# What a Thermoproteota ASCH Domain Asks of a Small Helical Binder

## The surface under the binder

The target is an ASCH domain-containing protein from Thermoproteota. The binder, a 64-residue minibinder, covers a mostly greasy patch of it, edged with charged and polar groups. Every structure here, and every effect on binding, is computed by a structure prediction model that scores the interface; nothing has been measured.

Target sequence: MARRRSVQQVEPQTFLMSIRPQFAFQILRGEKKFELRRWIGVPVAPGSVVVIYASGSVKALVGEFLVGRVYHGAPEEVWKQVMMHPSPGVDRDDWPYIRGAKKAMALEVEKVIVYPRQVTLQELRRIIPGWQPPISYKVLREGDPLYELIVKRLRRLAGYDEELGVMEKL

Starting binder sequence: MSEFEEFQKENDEVVEEIAKKAKEKGLTKEEIKELVKKNPRLKKYGKRLQKAVFARLLIVLKKQ

This is the structural model for those sequences.
Amino acid sequence: MARRRSVQQVEPQTFLMSIRPQFAFQILRGEKKFELRRWIGVPVAPGSVVVIYASGSVKALVGEFLVGRVYHGAPEEVWKQVMMHPSPGVDRDDWPYIRGAKKAMALEVEKVIVYPRQVTLQELRRIIPGWQPPISYKVLREGDPLYELIVKRLRRLAGYDEELGVMEKL
Amino acid sequence: MSEFEEFQKENDEVVEEIAKKAKEKGLTKEEIKELVKKNPRLKKYGKRLQKAVFARLLIVLKKQ
């Protein structure tokens, strides 16, 4: 019996990540060049986009970043690879976040977009009843209500950014 | 209050103030950009976050 082979490939995707306010703000300011995360079995490919849900007291979608290089492995190995970069924006505050994990990953932060209008948890639940942020991170697929109703809109608002990019160069 | 929350508060208040001034005085985009860049409440946040405040202002004022 021949079954159609489904080739599972690690391709660039959109992810939603819950990131603590301190680290989210460091990313948005361009200070943090790597986001460290415990591995949960879901690969993140270079070229992916991470939508940031700032957790804690912020509780909002606040921006996104393009993923550059990705490191996987034991926390110590991932840490060493990140620390080989000049000014990685990662320090002793980040280490406990992956310490003791069986497997960790580091995502290089490229091309940060700060959303001009943030979408609060309250607003998210108004649009998508019962919505909850991920414990760590998850894939946002086309057809997902968050992706269709909110993220596409935020990207169009941030696409207004091309005009801003020209102005910033001036 | 976290640094992020302080920024959110400053962002809200600065946008409200500059949007009102821009409407009342018919400010150009370049004038609004300068008001954001030189705003003492925003100086510590840097260029990327200032750009975000300016983008929000353009969105708010475009909806008037």

On the target, P21, F25 and L28 lie along a helix, with V58 and V62 close by. Strand residues V112 and V114 continue the greasy surface towards P116, and the stretch from L157 to E168 borders it. The binder meets this patch mainly with helix 1 and helix 3. In the starting design, binder F4 sits among P21, F25 and L28, while binder A52 rests against V114.

Each variant below is compared with the parent, meaning the best design so far.

## Helices 2 and 3, near the target's far stretch

What happens when K51, on helix 3 of the binder, becomes arginine, K51R? Computed binding barely moves, and the parent keeps its lysine. K51 packs against the target's L164 and forms a salt bridge with its E168, whereas R51 only grazes E168. The positive charge is kept, which may be why so little changes.

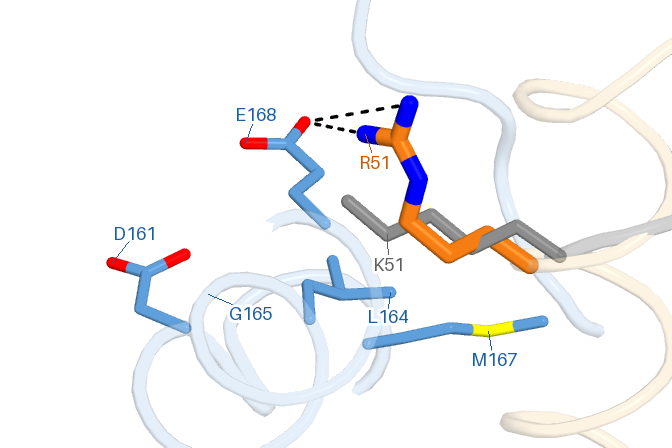
K51R on the binder, with the old side chain in gray, the new one in orange and target residues including L164 and E168 in blue. Each close-up shows one of several predicted models, with close polar atoms joined by dashes; the description keeps to bonds found in a majority of the models.

Does it matter if K38 on helix 2, which has no steady contact with the target, turns into asparagine, K38N? It does: computed binding goes up, and K38N joins the parent. The contacts don't explain the gain. N38 touches nothing on the target either, and elsewhere the binder's K29 loses a salt bridge with E163 while K51 and F54 both lose their packing on L164.

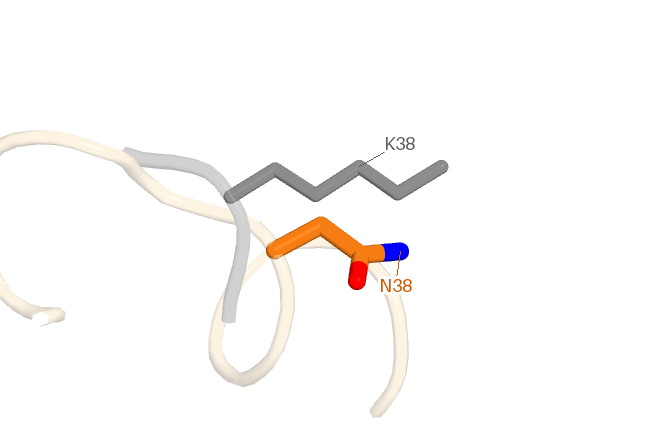
K38N on helix 2 of the binder, with no target residue close enough to be drawn.

## The V114 contact and the F25 contact

Can A52, in the middle of helix 3, be enlarged to leucine, A52L? Computed binding goes down sharply, so alanine stays. In the parent, A52 packs on the target's V114. With leucine the model no longer settles on a placement it trusts, so there are no new contacts to read. A likely reason is size: the space beside V114 may not hold a larger side chain.

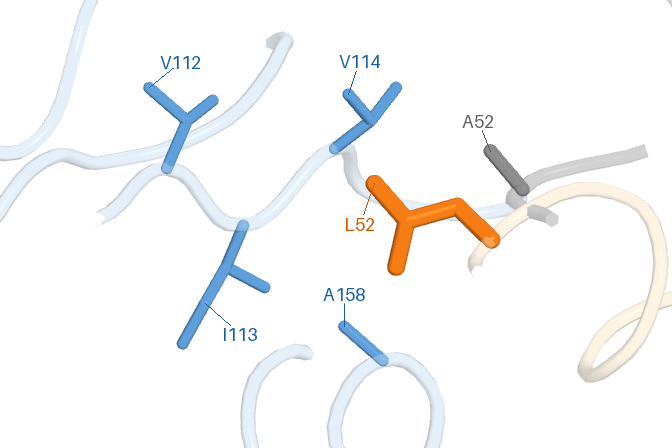
A52L on helix 3 of the binder, beside target residues V112, I113, V114 and A158.

Would leucine serve in place of F7 on helix 1, as F7L? Here too there is a large drop in computed binding, and the parent is unchanged. F7 packs on the target's F25, one aromatic ring against another. Leucine is greasy but has no ring, which probably costs the contact; the variant's own pose is too uncertain to show more.

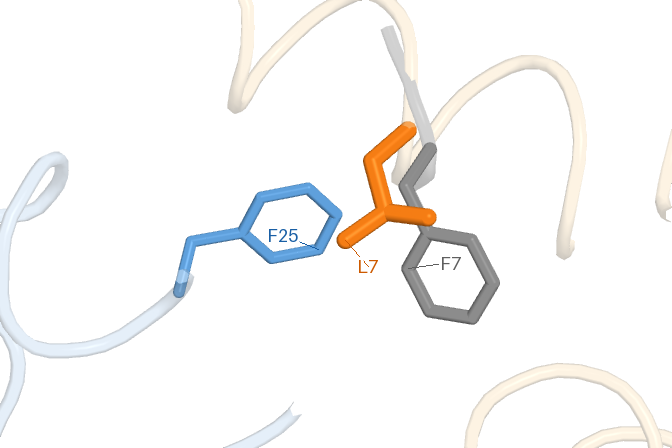
F7L on helix 1 of the binder, laid onto the parent's pose, with the target's F25.

## Polar positions on helix 1, and helix 3 again

What if E3, near the start of helix 1, loses its charge as glutamine, E3Q? Computed binding goes down, and E3 remains. Glutamine still packs on the target's F25 but gives up the salt bridge that E3 makes with R29. That loss may contribute, though it can't be singled out, because the binder's Q8 also loses a hydrogen bond to Q118. A new contact between the binder's L58 and the target's Y160 doesn't make up the difference.

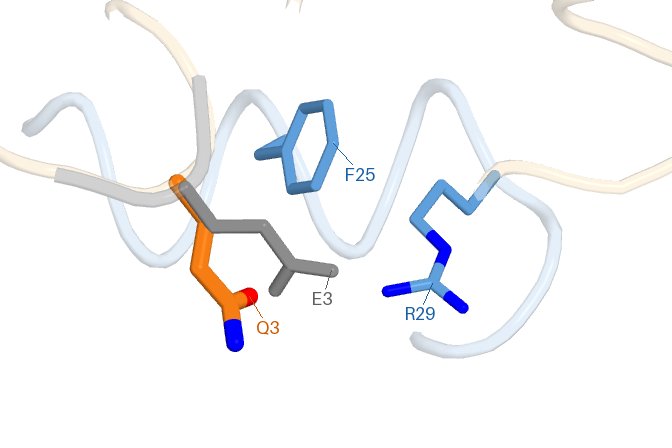
E3Q on helix 1 of the binder, near the target's F25 and R29.

How does the parent take four substitutions at once: Q8L on helix 1, R48K and A52E on helix 3, and K62M near the end of the chain? Computed binding falls a long way, and none of the four is kept. Three of the replaced residues had work to do: Q8 with Q118, R48 with the backbone of R29 and with V112 and V114, and A52 with V114. A negative charge facing V114 is a plausible problem, but the variant can't apportion the blame, and its pose is unreliable.

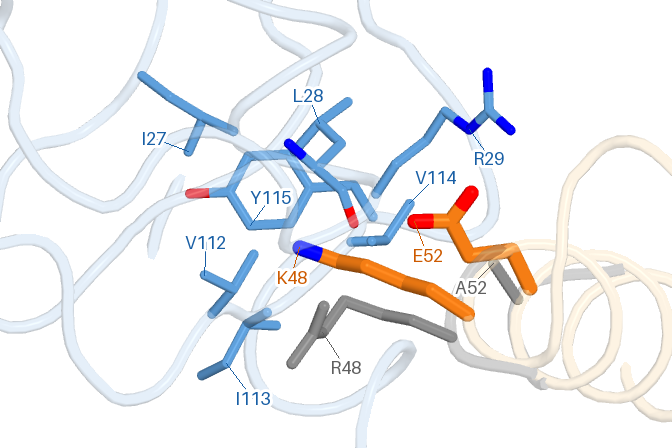
R48K and A52E on helix 3 of the binder, laid onto the parent's pose, near target residues R29, V112 and V114.

Does an aromatic ring do any better at position 52, as A52F? No, computed binding again drops heavily, and alanine stays. As with A52L, the model finds no dependable placement. Both results fit the idea that bulk is the difficulty beside V114.

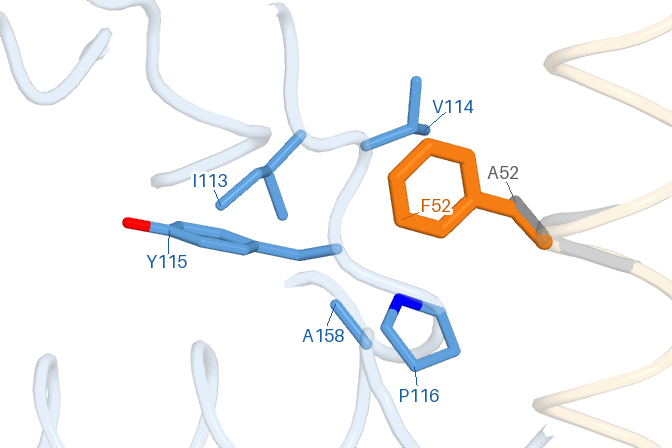
A52F on helix 3 of the binder, laid onto the parent's pose, near target residues V114, P116 and A158.

Is E5, on helix 1, needed, or will alanine do, as E5A? Computed binding goes down, so the parent keeps E5. E5 hydrogen-bonds to the target's S57, while A5 only brushes S57 and V58. Alanine's side chain can't form that bond, a likely reason for the decline. The binder's S2 picks up a bond to S57 and F4 gains packing on A24 and A54, apparently without full compensation.

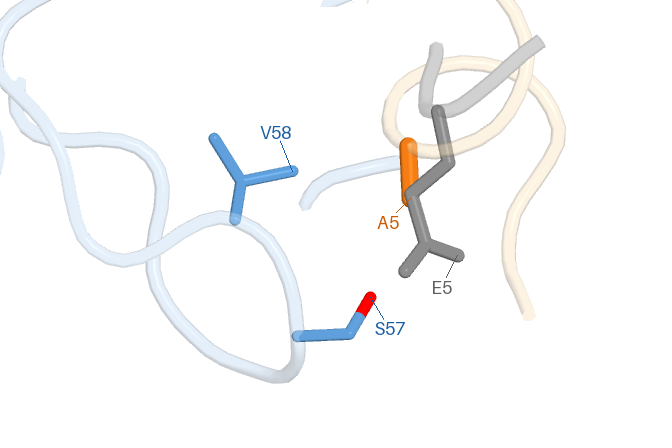
E5A on helix 1 of the binder, near the target's S57 and V58.

## Helix 3 across V112, V114 and P116

What does R48 on helix 3 lose or gain as asparagine, R48N? Computed binding goes up, and N48 enters the parent. Arginine bonds to the backbone of the target's R29 and packs on V112 and V114. Asparagine bonds instead to the backbone of L28 and keeps only the V112 packing. Removing a positive charge from beside R29 may help.

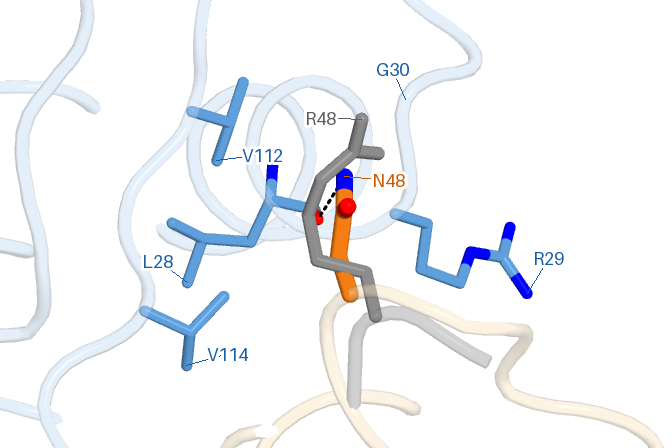
R48N on helix 3 of the binder, near target residues L28, R29, V112 and V114.

Can A55, one turn along from A52, take the extra size of leucine, A55L? Yes: computed binding rises, and L55 is carried forward. Alanine packs on the target's P116 alone, and leucine reaches A158 as well. The larger greasy surface is the probable source of the gain.

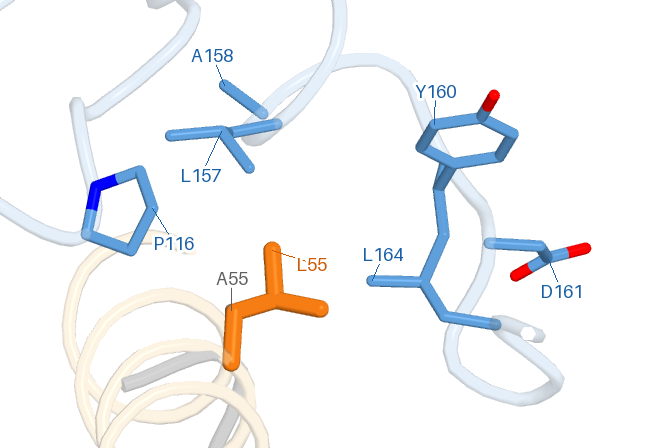
A55L on helix 3 of the binder, near target residues P116, L157 and A158.

What of another group of four, N11R on helix 1 with L49I, K51R and V60I on helix 3? Together they raise computed binding, and all four join the parent. R11 gains a hydrogen bond to the target's Q118. R51 bonds to the backbone of A158 and packs on M167, where K51 had only light touches. I49 trades packing on F25 for packing on L28, and I60, like V60, has no steady contact. Elsewhere, F4 gains A24, and the binder's K63 no longer sits close to the like-charged R117. The new arginine bonds probably help, but the shares can't be separated.

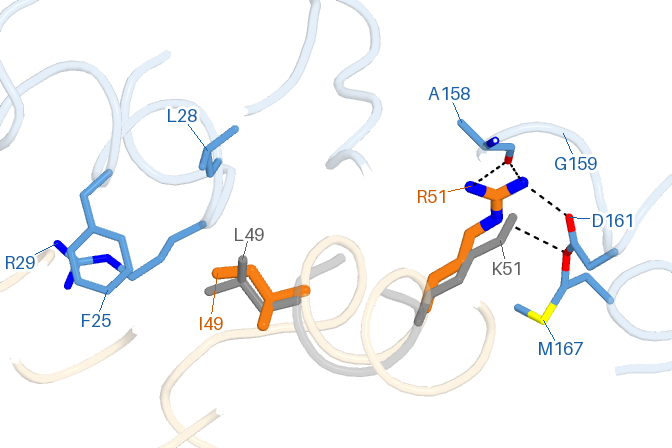
L49I and K51R on helix 3 of the binder, near target residues L28, R29, A158 and M167.

## Around F25, V58 and the loop

Next come E3Y and F4W on helix 1 with I49V and R51H on helix 3: how do they fare together? Computed binding plunges, and the parent stands. Y3 still packs on the target's F25 but lacks the salt bridge with R29. W4 no longer packs on P21 or A24, V49 only skims L28 and V114, and H51 loses its contacts altogether. E5 also drops its bond to S57, while R56 gains one to the backbone of P116. So much lost packing and bonding likely explains the fall, with no single culprit.

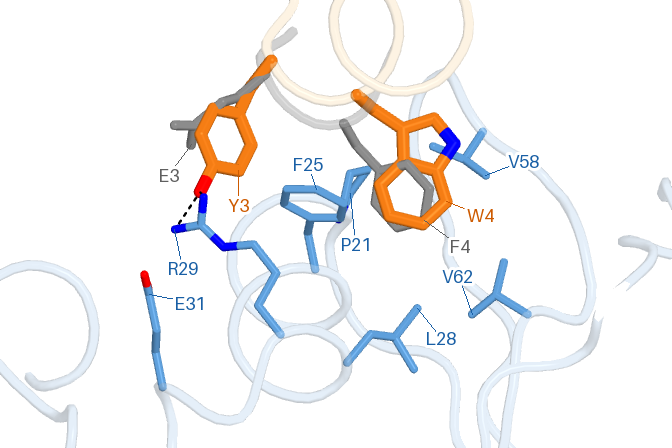
F4W and E3Y on helix 1 of the binder, near target residues P21, F25, L28 and R29.

Does the charge of K44, in the loop before helix 3, matter if it is reversed by K44E? Hardly: computed binding is level, and K44 is retained. The lysine only skirts the target's R29, and the glutamate has no steady contact, so this position probably lies too far out to have much effect.

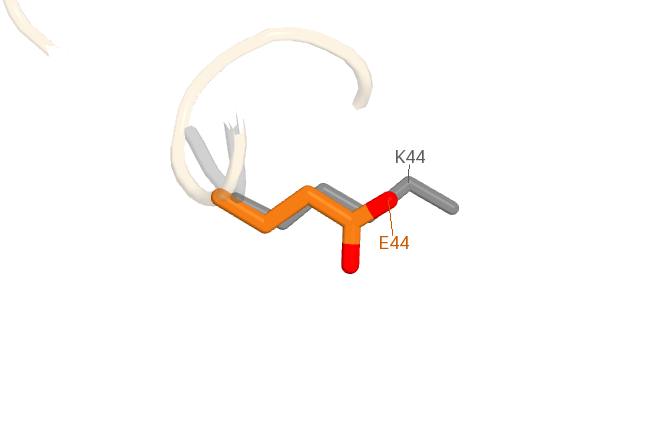
K44E in the binder's loop, with no target residue close enough to be drawn.

What does a positive charge do at position 8 on helix 1, as Q8R? Computed binding goes down, and Q8 stays. Both side chains merely brush the target's V58, so the direct contact explains nothing. Changes elsewhere may: F4 loses A24, and I49 swaps V114 for F25. A new bond from R56 to the backbone of P116 doesn't offset the loss.

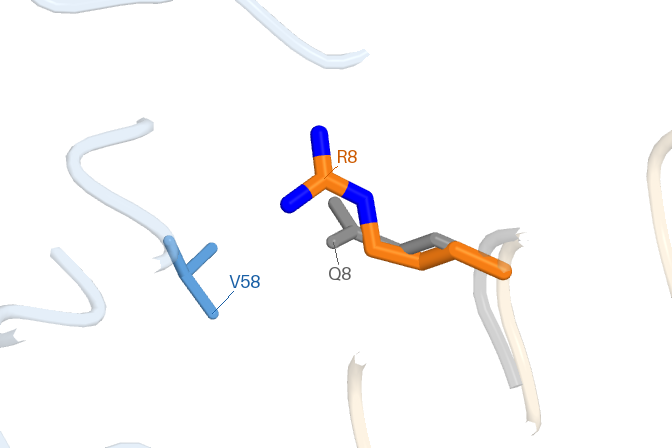
Q8R on helix 1 of the binder, near the target's V58.

Can the parent absorb E3L and Q8Y on helix 1, Y45R in the loop and F54N on helix 3? Computed binding collapses, and all four are dropped. The parent's E3 and Y45 both pack on the target's F25, E3 also pairs with R29, and F54 packs on V166. Exchanging aromatic Y45 for a charged residue may hurt, but the four effects are entangled and the model offers no trustworthy pose.

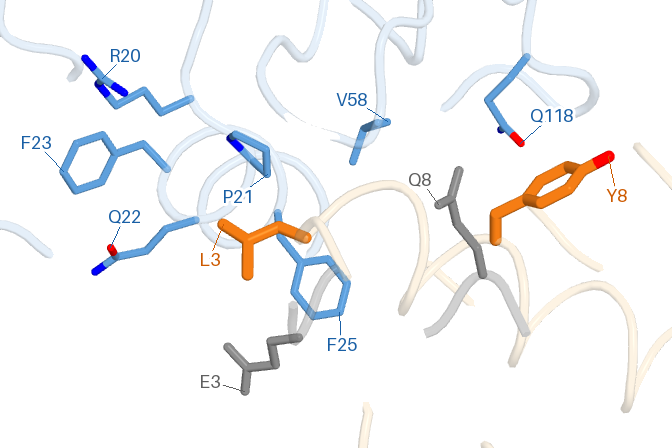
E3L and Q8Y on helix 1 of the binder, laid onto the parent's pose, near target residues F25, V58 and Q118.

## From F4 to the V166 edge

Does F4 tolerate a hydroxyl group, as F4Y? It seems to: computed binding is essentially unchanged, and the parent keeps phenylalanine. Tyrosine still packs on the target's P21, F25, L28 and V58, though not on A24 or V62. Keeping the aromatic ring probably preserves most of the contact.

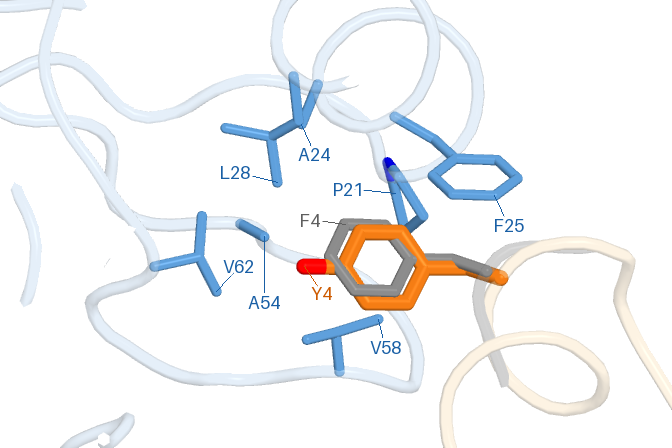
F4Y on helix 1 of the binder, near target residues P21, F25, L28 and V58.

What if E3's charge is reversed, as E3K? Computed binding holds steady, and E3 stays. K3 loses the salt bridge with the target's R29 but still packs on F25. The contacts don't explain why this costs less than E3Q did in an earlier parent; the salt bridge alone can't account for both results.

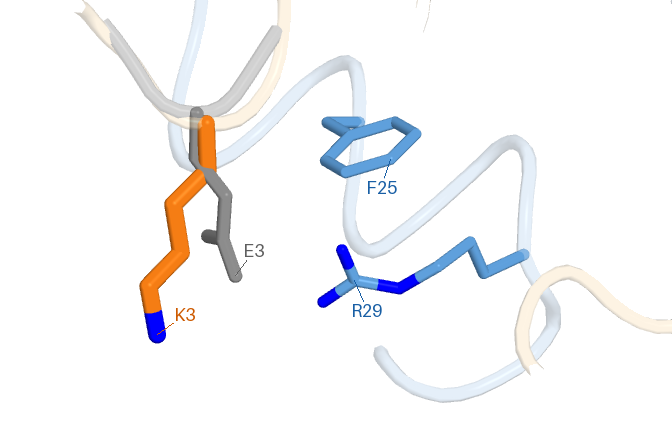
E3K on helix 1 of the binder, near the target's F25 and R29.

How about F4I on helix 1, Y45V in the loop, and N48F and L58T on helix 3, all together? Computed binding goes down by a large margin, and the parent is untouched. F4 and Y45 both give up rings that pack on the target's F25, and N48 gives up its bond to the backbone of L28; L58 had no steady contact. Losing the rings may matter, but the set can't be untangled, and no reliable pose emerges.

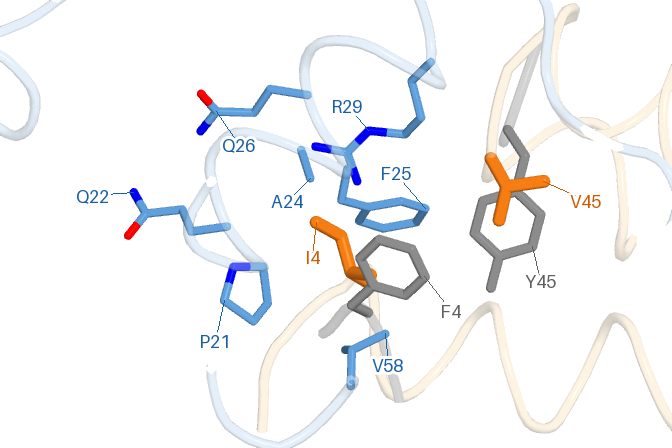
F4I on helix 1 and Y45V in the loop of the binder, laid onto the parent's pose, near target residues P21, F25 and V58.

Is F54, towards the end of helix 3, replaceable by methionine, F54M? Computed binding stays where it was, and F54 is kept. Phenylalanine packs on the target's V166, and methionine makes no steady contact. That single contact probably carries little weight.

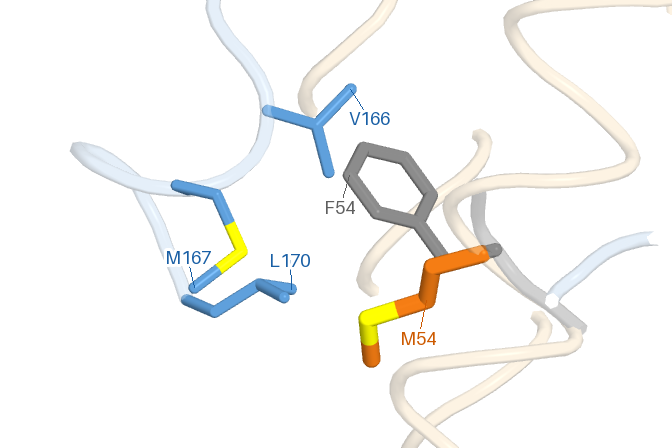
F54M on helix 3 of the binder, near target residues V166, M167 and L170.

## What this target wants from a binder

The best design overall is the parent that includes K38N, R48N, A55L, N11R, L49I, K51R and V60I. Its computed binding is far above that of the starting design.

Final binder sequence: MSEFEEFQKERDEVVEEIAKKAKEKGLTKEEIKELVKNNPRLKKYGKNIQRAVFLRLLIILKKQ

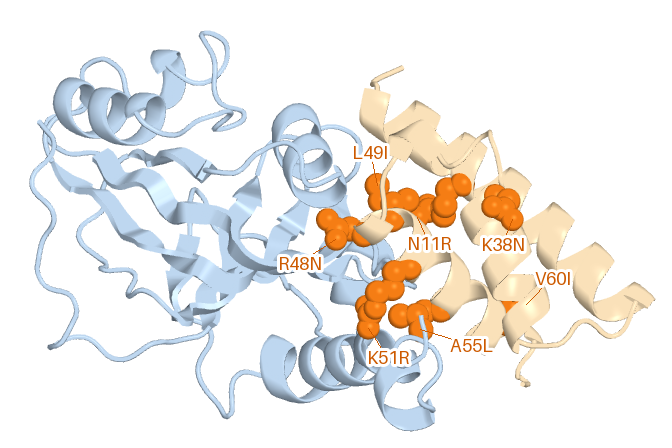
The whole final complex, with the target in pale blue, the binder in pale orange and the side chains that differ from the start as orange spheres.

The predictions favor aromatic side chains around the target's F25. F7 should keep its ring rather than become leucine, and position 4 accepts phenylalanine or tyrosine. Tryptophan and isoleucine at position 4, and the replacements for Y45, appeared only in groups that failed, so the case against them is weaker.

Beside V114, position 52 should stay small: leucine and phenylalanine each cost a great deal, and glutamate belonged to a failing group. Position 55, facing P116 and A158, favors the larger leucine.

Polar groups suit the rim. E5 earns its place opposite S57, and N48 is preferred to arginine near the backbone of L28. Arginines at 11 and 51 look useful for reaching Q118 and the backbone of A158, though their gain came in a group, and K51R alone, in an earlier parent, changed little. At position 3, glutamate and lysine score alike while glutamine did worse, so the salt bridge with R29 is no firm rule. Arginine is best avoided at position 8, while 44 and 54 tolerate the single changes tried. The benefit of K38N, away from the target, remains unexplained.